Scientist: The target is a ribosomal protein eL8/eL30/eS12/Gadd45 domain-containing protein from a Candidatus Woesearchaeota archaeon.

Target sequence: MVAITTVIKDKKKLVFGKAETLRILKEGKLAEVFLTTNLNDKESYKRLAALTDTKVNVIKQTNDELGALCRKPYAISIIGLKK

Starting minibinder: FPGLSDEEKLELFVKTGDDSILEDVEYGEVYAASYRAVKAFEKGDYDEIIRLASESDELDDAVEDAVNKYIKYRSKGMTPLDVILWRLRRVENQ

Folding the sequences together gives this model.
Amino acid sequence: MVAITTVIKDKKKLVFGKAETLRILKEGKLAEVFLTTNLNDKESYKRLAALTDTKVNVIKQTNDELGALCRKPYAISIIGLKK
Amino acid sequence: FPGLSDEEKLELFVKTGDDSILEDVEYGEVYAASYRAVKAFEKGDYDEIIRLASESDELDDAVEDAVNKYIKYRSKGMTPLDVILWRLRRVENQ
Repeated sequence: MVAITTVIKDKKKLVFGKAETLRILKEGKLAEVFLTTNLNDKESYKRLAALTDTKVNVIKQTNDELGALCRKPYAISIIGLKK
Repeated sequence: FPGLSDEEKLELFVKTGDDSILEDVEYGEVYAASYRAVKAFEKGDYDEIIRLASESDELDDAVEDAVNKYIKYRSKGMTPLDVILWRLRRVENQ
């Protein structure tokens, strides 16, 4: 499992945010999804990830902290790493 | 808009409603939609919030976050402009 701070350094394969990440996850195109500690209903994402053979990492950061790490001017609850 | 900081451009955008002021501001569309969503929330115009959030995947997240921040902090004096200024200041300090 790769640390979030390492993953966000390579922006080419990243998907940001709930809507985009969920869409790409459903398509089976993510290698890994990163869920923030304060994300509601993590179990729904874990179940969908299992169906698409996508690795799940529940990180210690909140959505506010992840948004700041990604240098976005808004909170980010989920990011994905594309295959 | 030579001579204006990004913060000054956001303030002018709020005064005028002119999105063109933000064309050279990184994330200008995000700030504009976020501000409008918070103003729509103040009016109870939830259809407008949904419309703004539906414009892109990025705006879906950004609009939700902006409205949630305003709800959380308006009792402590946060204004709609403060929501987007706070965001700008976080990006500039990165």

All structures and binding effects here are computed by a model, not measured.

The first round changes binder Asp65 to Glu, in helix 4. What happens?

Colleague: Asp65 rests against target Tyr74 and Ala75, hydrogen-bonding to the Ala75 backbone, near the like-charged target Asp64. Glu is far inferior by the score and cannot be placed reliably. Its extra length may spoil a close fit.

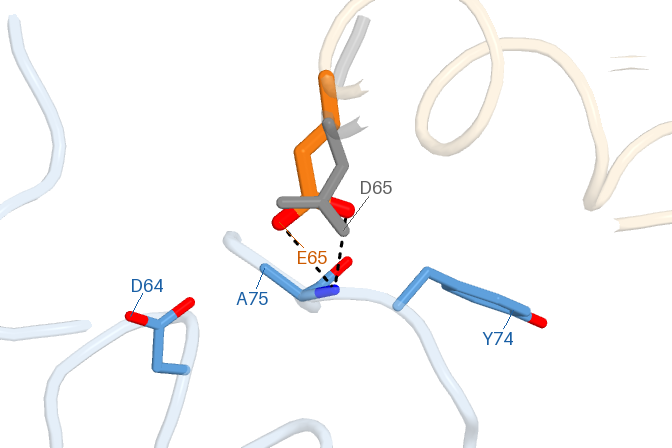
Asp65 to Glu, with the old side chain gray, the new orange, and target Asp64, Tyr74 and Ala75 blue. The close-ups each come from a single predicted structure, whose polar contacts are dashed; only those that persist from model to model count as bonds in the text.

Scientist: What about Asp65 to Ile, at the same contacts?

Colleague: It is predicted to diminish binding sharply, again with no dependable pose. Ile's side chain cannot hydrogen-bond, which probably contributes.

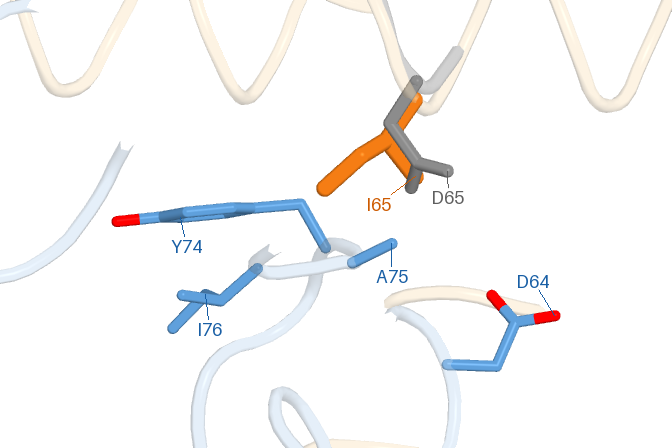
Asp65 to Ile, overlaid on the earlier pose beside target Asp64, Tyr74 and Ala75.

Scientist: And its neighbor, Glu64 to Val?

Colleague: Glu64 forms a salt bridge with target Lys18. The variant is less likely to bind, by the model, and its placement is uncertain. Val's branched side chain may suit the helix poorly.

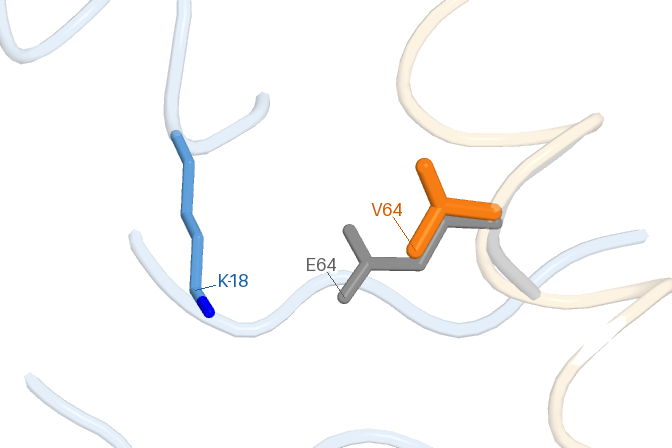
Glu64 to Val beside target Lys18.

Scientist: In binder helix 5, how does Arg87 to Gln fare?

Colleague: Arg87 touches target Pro73 and Tyr74 and hydrogen-bonds to the Pro73 backbone. Gln is superior by the score, giving a new incumbent. It touches only Pro73, while binder Arg90 settles against both target residues, perhaps using the freed space.

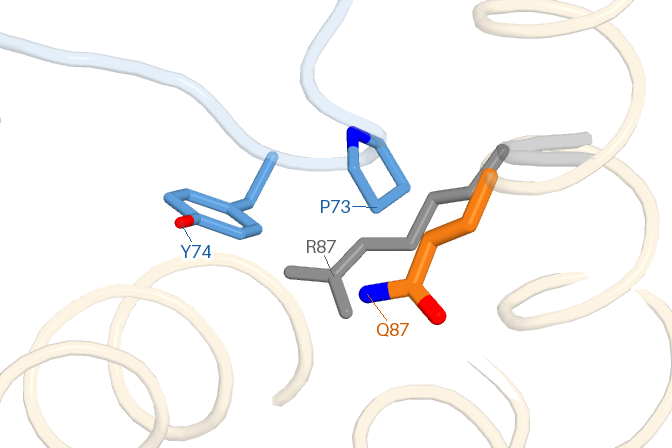
Arg87 to Gln beside target Pro73 and Tyr74.

Scientist: What about Tyr27 to Trp, in a binder loop?

Colleague: Tyr27 lies against target Lys72 and Pro73 and hydrogen-bonds to the Arg71 backbone. Trp is predicted to boost binding and is kept. The bond goes, the packing stays, and binder Val91 now reaches Lys72. The broader ring may cover this target loop better.

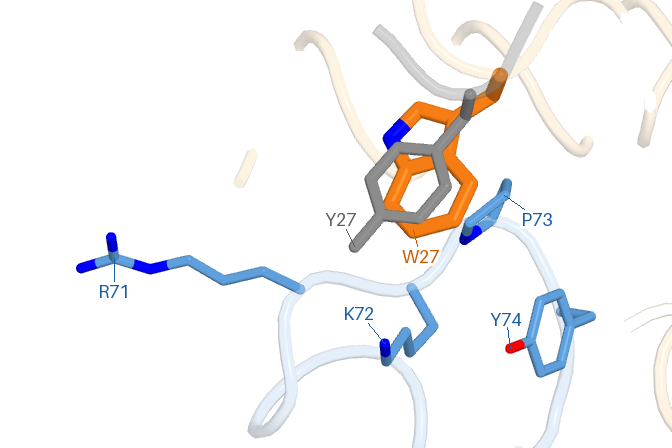
Tyr27 to Trp beside target Arg71, Lys72 and Pro73.

Scientist: Back in helix 4, Asp61 to Asn?

Colleague: Asp61 contacts target Gly17 and Tyr74 and hydrogen-bonds to the Lys18 backbone. By the model, the Asn variant is more likely to bind, so it becomes the incumbent. Asn keeps Tyr74 and bonds to the target's Phe16 backbone instead, plausibly because its amide can donate a hydrogen bond. Binder Tyr31 also gains contact with target Pro73, while Arg90 loses its bond to the target's Asp64 backbone.

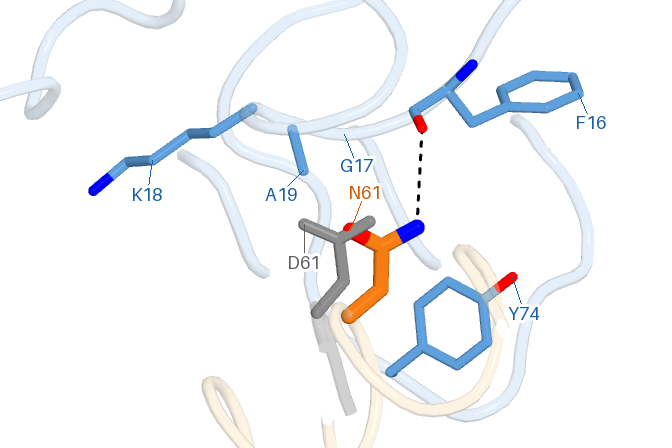
Asp61 to Asn beside target Phe16, Gly17, Lys18 and Tyr74.

Scientist: The next round combines Gly28 to Ala, Asp57 to Asn and Glu58 to Asp. What follows?

Colleague: Gly28, in helix 2, has no stable target contact. In helix 4, Asp57 pairs with target Arg23 but presses against the like-charged Glu20, while Glu58 touches and hydrogen-bonds to target Tyr74. The combination is superior by the score, and all three carry forward.

Ala28 still makes no stable contact. Asn57 stays against Glu20 and bonds to the target's Phe16 backbone, and Asp58 keeps the Tyr74 contacts while adding a salt bridge to target Lys72. Reduced repulsion and the new bonds could both help, but this round cannot apportion credit.

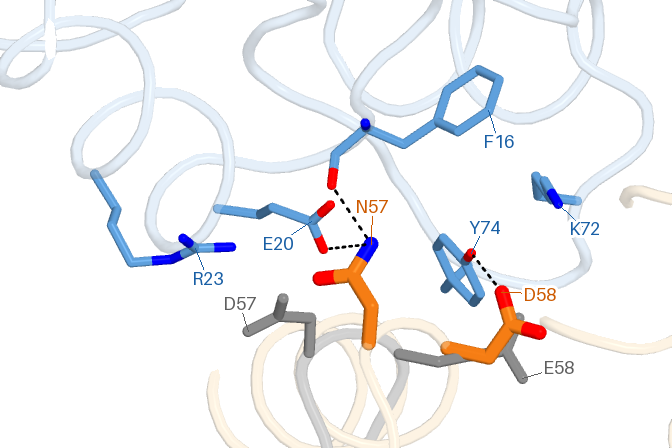
Asp57 to Asn and Glu58 to Asp beside target Phe16, Glu20, Arg23, Lys72 and Tyr74.

Scientist: And Tyr31 to Trp, Asp58 to Phe and Asp65 to Tyr together?

Colleague: Tyr31, in helix 2, touches target Pro73, and the aspartates hold target Lys72, Tyr74 and Ala75. Predicted binding falls steeply, and no reliable pose emerges. Bulky rings may crowd the loop and displace polar contacts, though no single substitution can be blamed.

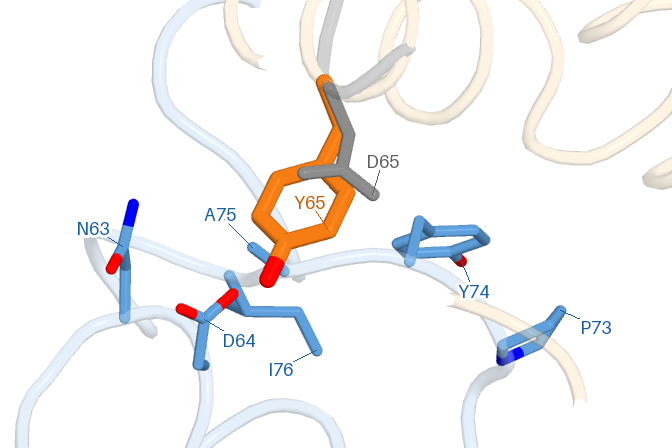
Asp65 to Tyr, overlaid on the earlier pose beside target Asp64, Pro73, Tyr74 and Ala75.

Scientist: What does Asp65 to Ser do on its own?

Colleague: Replacing the Asp against target Tyr74 and Ala75 with Ser is inferior by the score. Ser keeps the Tyr74 contact and the backbone bond but no longer packs against Ala75, and binder Arg90 loses a salt bridge to target Asp64. Filling this site apparently matters more than removing the like charge.

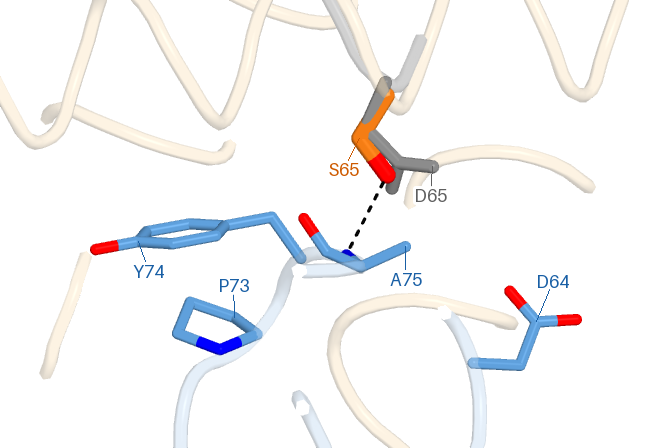
Asp65 to Ser beside target Asp64, Tyr74 and Ala75.

Scientist: How about binder Asn57 to Leu?

Colleague: Asn57 bonds to the target's Phe16 backbone and touches Glu20. Leu is predicted to diminish binding. It retains only the Glu20 contact, suggesting that the amide's hydrogen bond is useful beyond simply being uncharged.

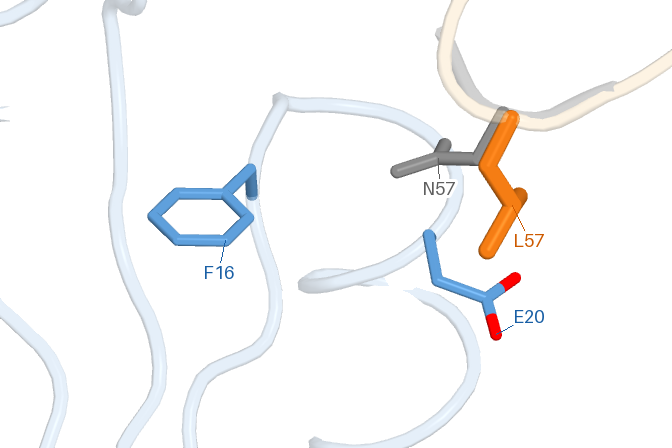
Asn57 to Leu beside target Phe16 and Glu20.

Scientist: And Glu92 to Lys, in helix 5?

Colleague: Glu92 has no lasting contact with the target. The variant is about level by the score, so the incumbent stays. Lys makes none either, which probably explains why reversing the charge matters little.

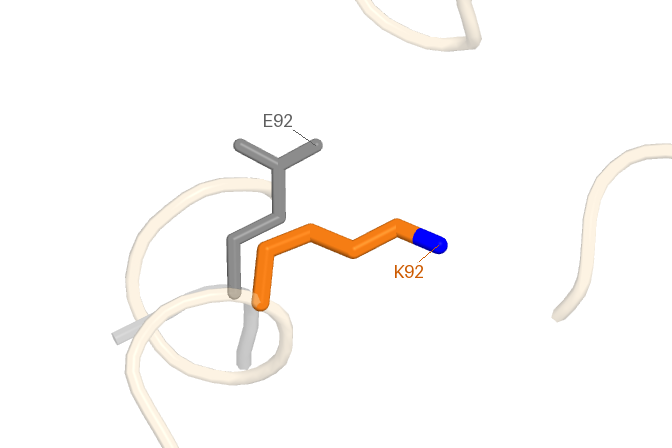
Glu92 to Lys, with no target residue near enough to draw.

Scientist: What happens with binder Asp58 to Leu?

Colleague: Asp58 pairs with target Lys72 and hydrogen-bonds to Tyr74. The model makes the Leu variant far less likely to bind. Leu still touches Tyr74 but forms neither polar link, and binder Ala62 loses contact with that ring. Hydrophobic contact seems a poor replacement here.

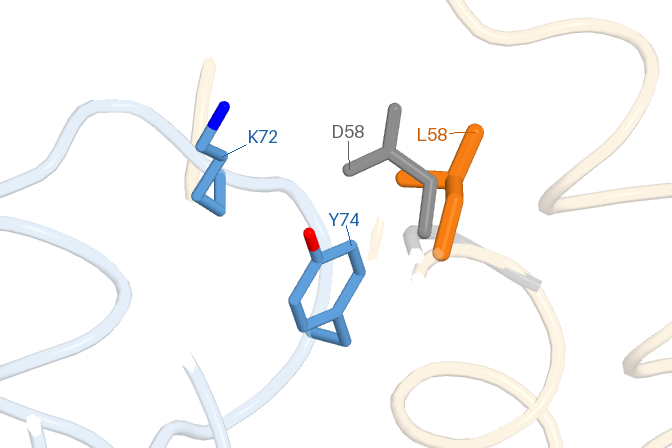
Asp58 to Leu beside target Lys72 and Tyr74.

Scientist: How does Asp65 to Glu fare in the present incumbent?

Colleague: Asp65 still sits against target Tyr74 and Ala75, and Glu is again far inferior by the score. This time it can be placed, keeping Tyr74 and the Ala75 backbone bond, but the salt bridges from binder Glu64 to target Lys18 and binder Lys69 to target Asp64 disappear. The longer side chain may push helix 4 out of position.

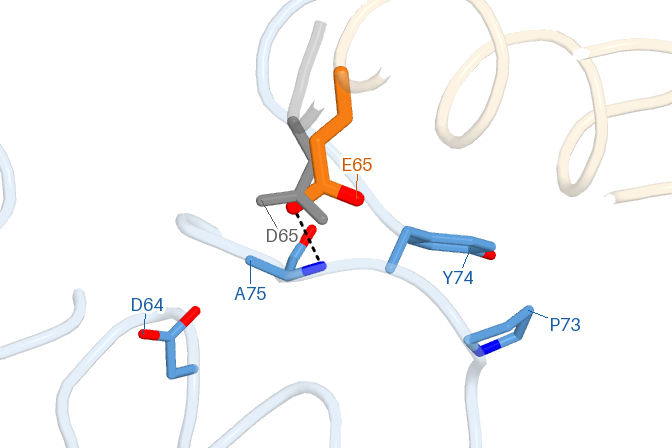
Asp65 to Glu beside target Asp64, Pro73, Tyr74 and Ala75.

Scientist: And binder Gln87 to Asn?

Colleague: Gln87 rests on target Pro73. Shortening it is predicted to diminish binding greatly. Asn keeps that contact and gains a bond to the Pro73 backbone, but binder Arg90 loses its own bond and packing there, bonding to the target's Tyr74 backbone instead. Like the original Arg87, Asn may compete with Arg90 for the loop.

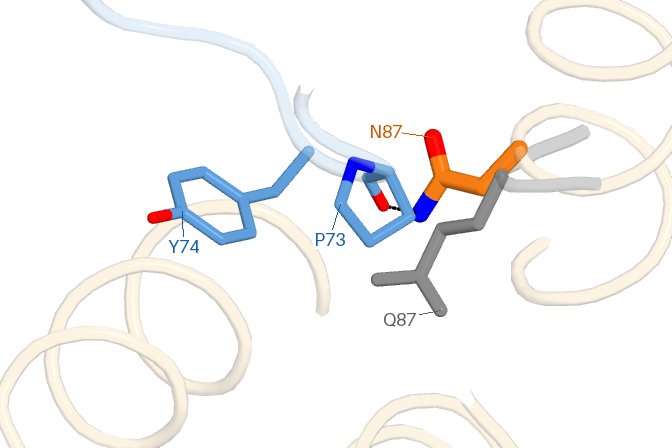
Gln87 to Asn beside target Pro73 and Tyr74.

Scientist: What about Arg90 to Val, in the same helix?

Colleague: Arg90 pairs with target Asp64, touches Gly67, Ala68, Pro73 and Tyr74, and bonds to the Pro73 backbone. Predicted binding is about unchanged, and the incumbent stays. Val touches only Ala68, so the contacts don't explain this result. It also weakens the idea that position 87 acts through Arg90.

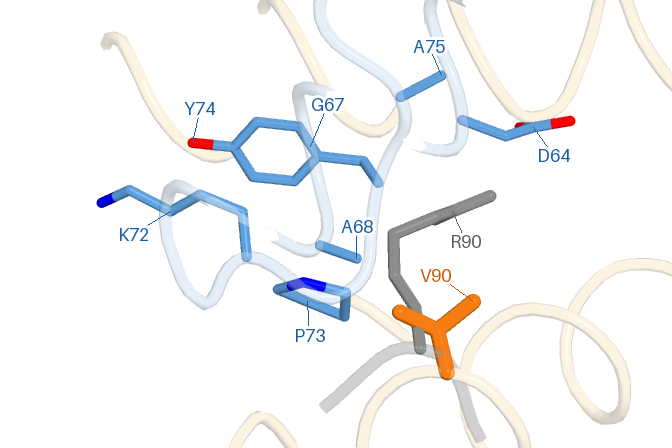
Arg90 to Val beside target Asp64, Gly67, Ala68, Pro73 and Tyr74.

Scientist: In helix 4, Glu64 to Gln?

Colleague: Glu64 has its salt bridge to target Lys18. Gln is neither superior nor inferior by the score and is not adopted. It makes no stable target contact, so the bridge looks dispensable. Val's earlier penalty more likely reflects its shape or hydrophobicity.

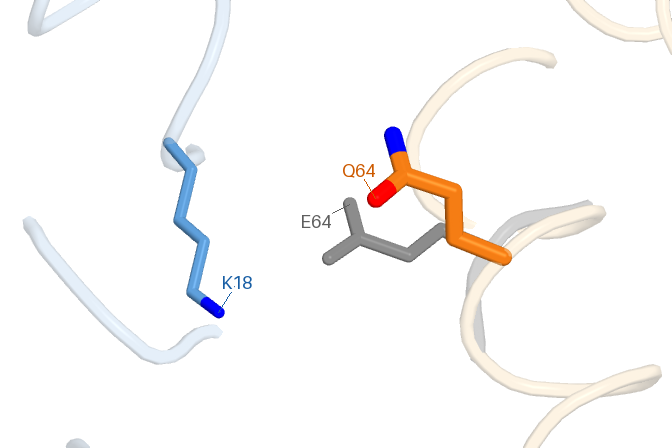
Glu64 to Gln beside target Lys18.

Scientist: And returning binder Asn61 to Asp?

Colleague: Asn61 bonds to the target's Phe16 backbone and touches Tyr74. With Asp, the design is less likely to bind, by the model. Asp returns to target Gly17 and the Lys18 backbone, and binder Asn57 also loses its Phe16 bond. The two amides may therefore support each other along that strand.

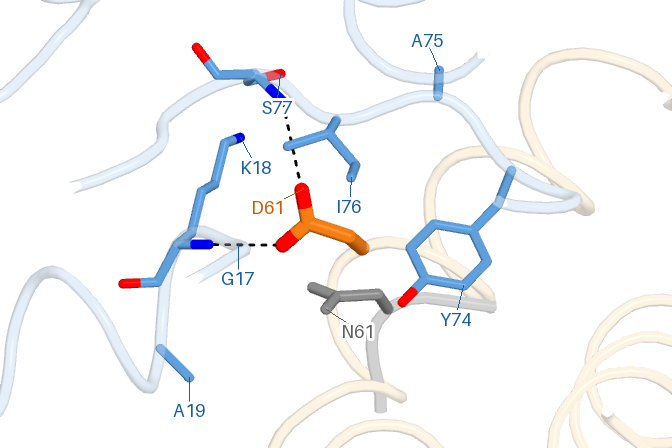
Asn61 to Asp beside target Gly17, Lys18, Ala19 and Tyr74.

Scientist: Which design is best overall?

Colleague: The incumbent carrying Tyr27 to Trp, Gly28 to Ala, Asp57 to Asn, Glu58 to Asp, Asp61 to Asn and Arg87 to Gln. It is far superior to the start by the score, with a confidently predicted interface.

Final sequence: FPGLSDEEKLELFVKTGDDSILEDVEWAEVYAASYRAVKAFEKGDYDEIIRLASESNDLDNAVEDAVNKYIKYRSKGMTPLDVILWQLRRVENQ

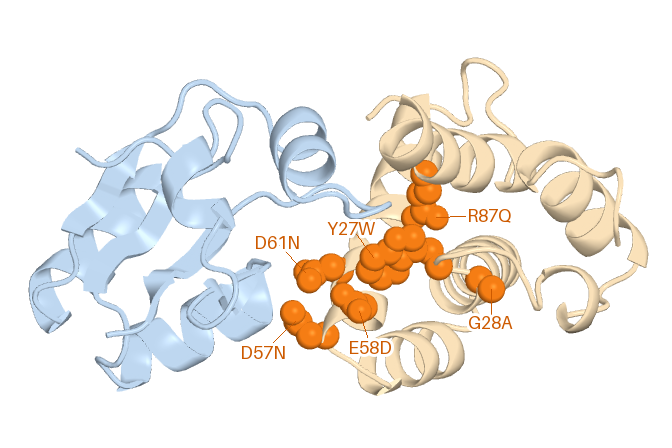
The final complex, with the target pale blue, the binder pale orange and the changed side chains as orange spheres.

Scientist: What does this target want from a binder?

Colleague: The predictions favor covering the target loop from Lys72 to Ala75 with two kinds of chemistry. Around target Pro73, they favor packing: a broad aromatic at binder position 27, alongside Val30, Tyr31 and Val91, with Gln rather than Arg or Asn at 87.

Along binder helix 4, they favor short polar side chains. Asn at 57 and 61 bonds to the target's Phe16 backbone, Asp58 engages target Lys72 and Tyr74, and Asp65 fits against target Tyr74 and Ala75 despite the nearby negative charge.

Binder Gln64, Val90 and Lys92 are each tolerated without predicted gain. The predictions advise against Leu at 57 or 58, Asp at 61, Val at 64, and every replacement tried for Asp65. At 65 and 87, even a single methylene's change in length sharply diminishes predicted binding.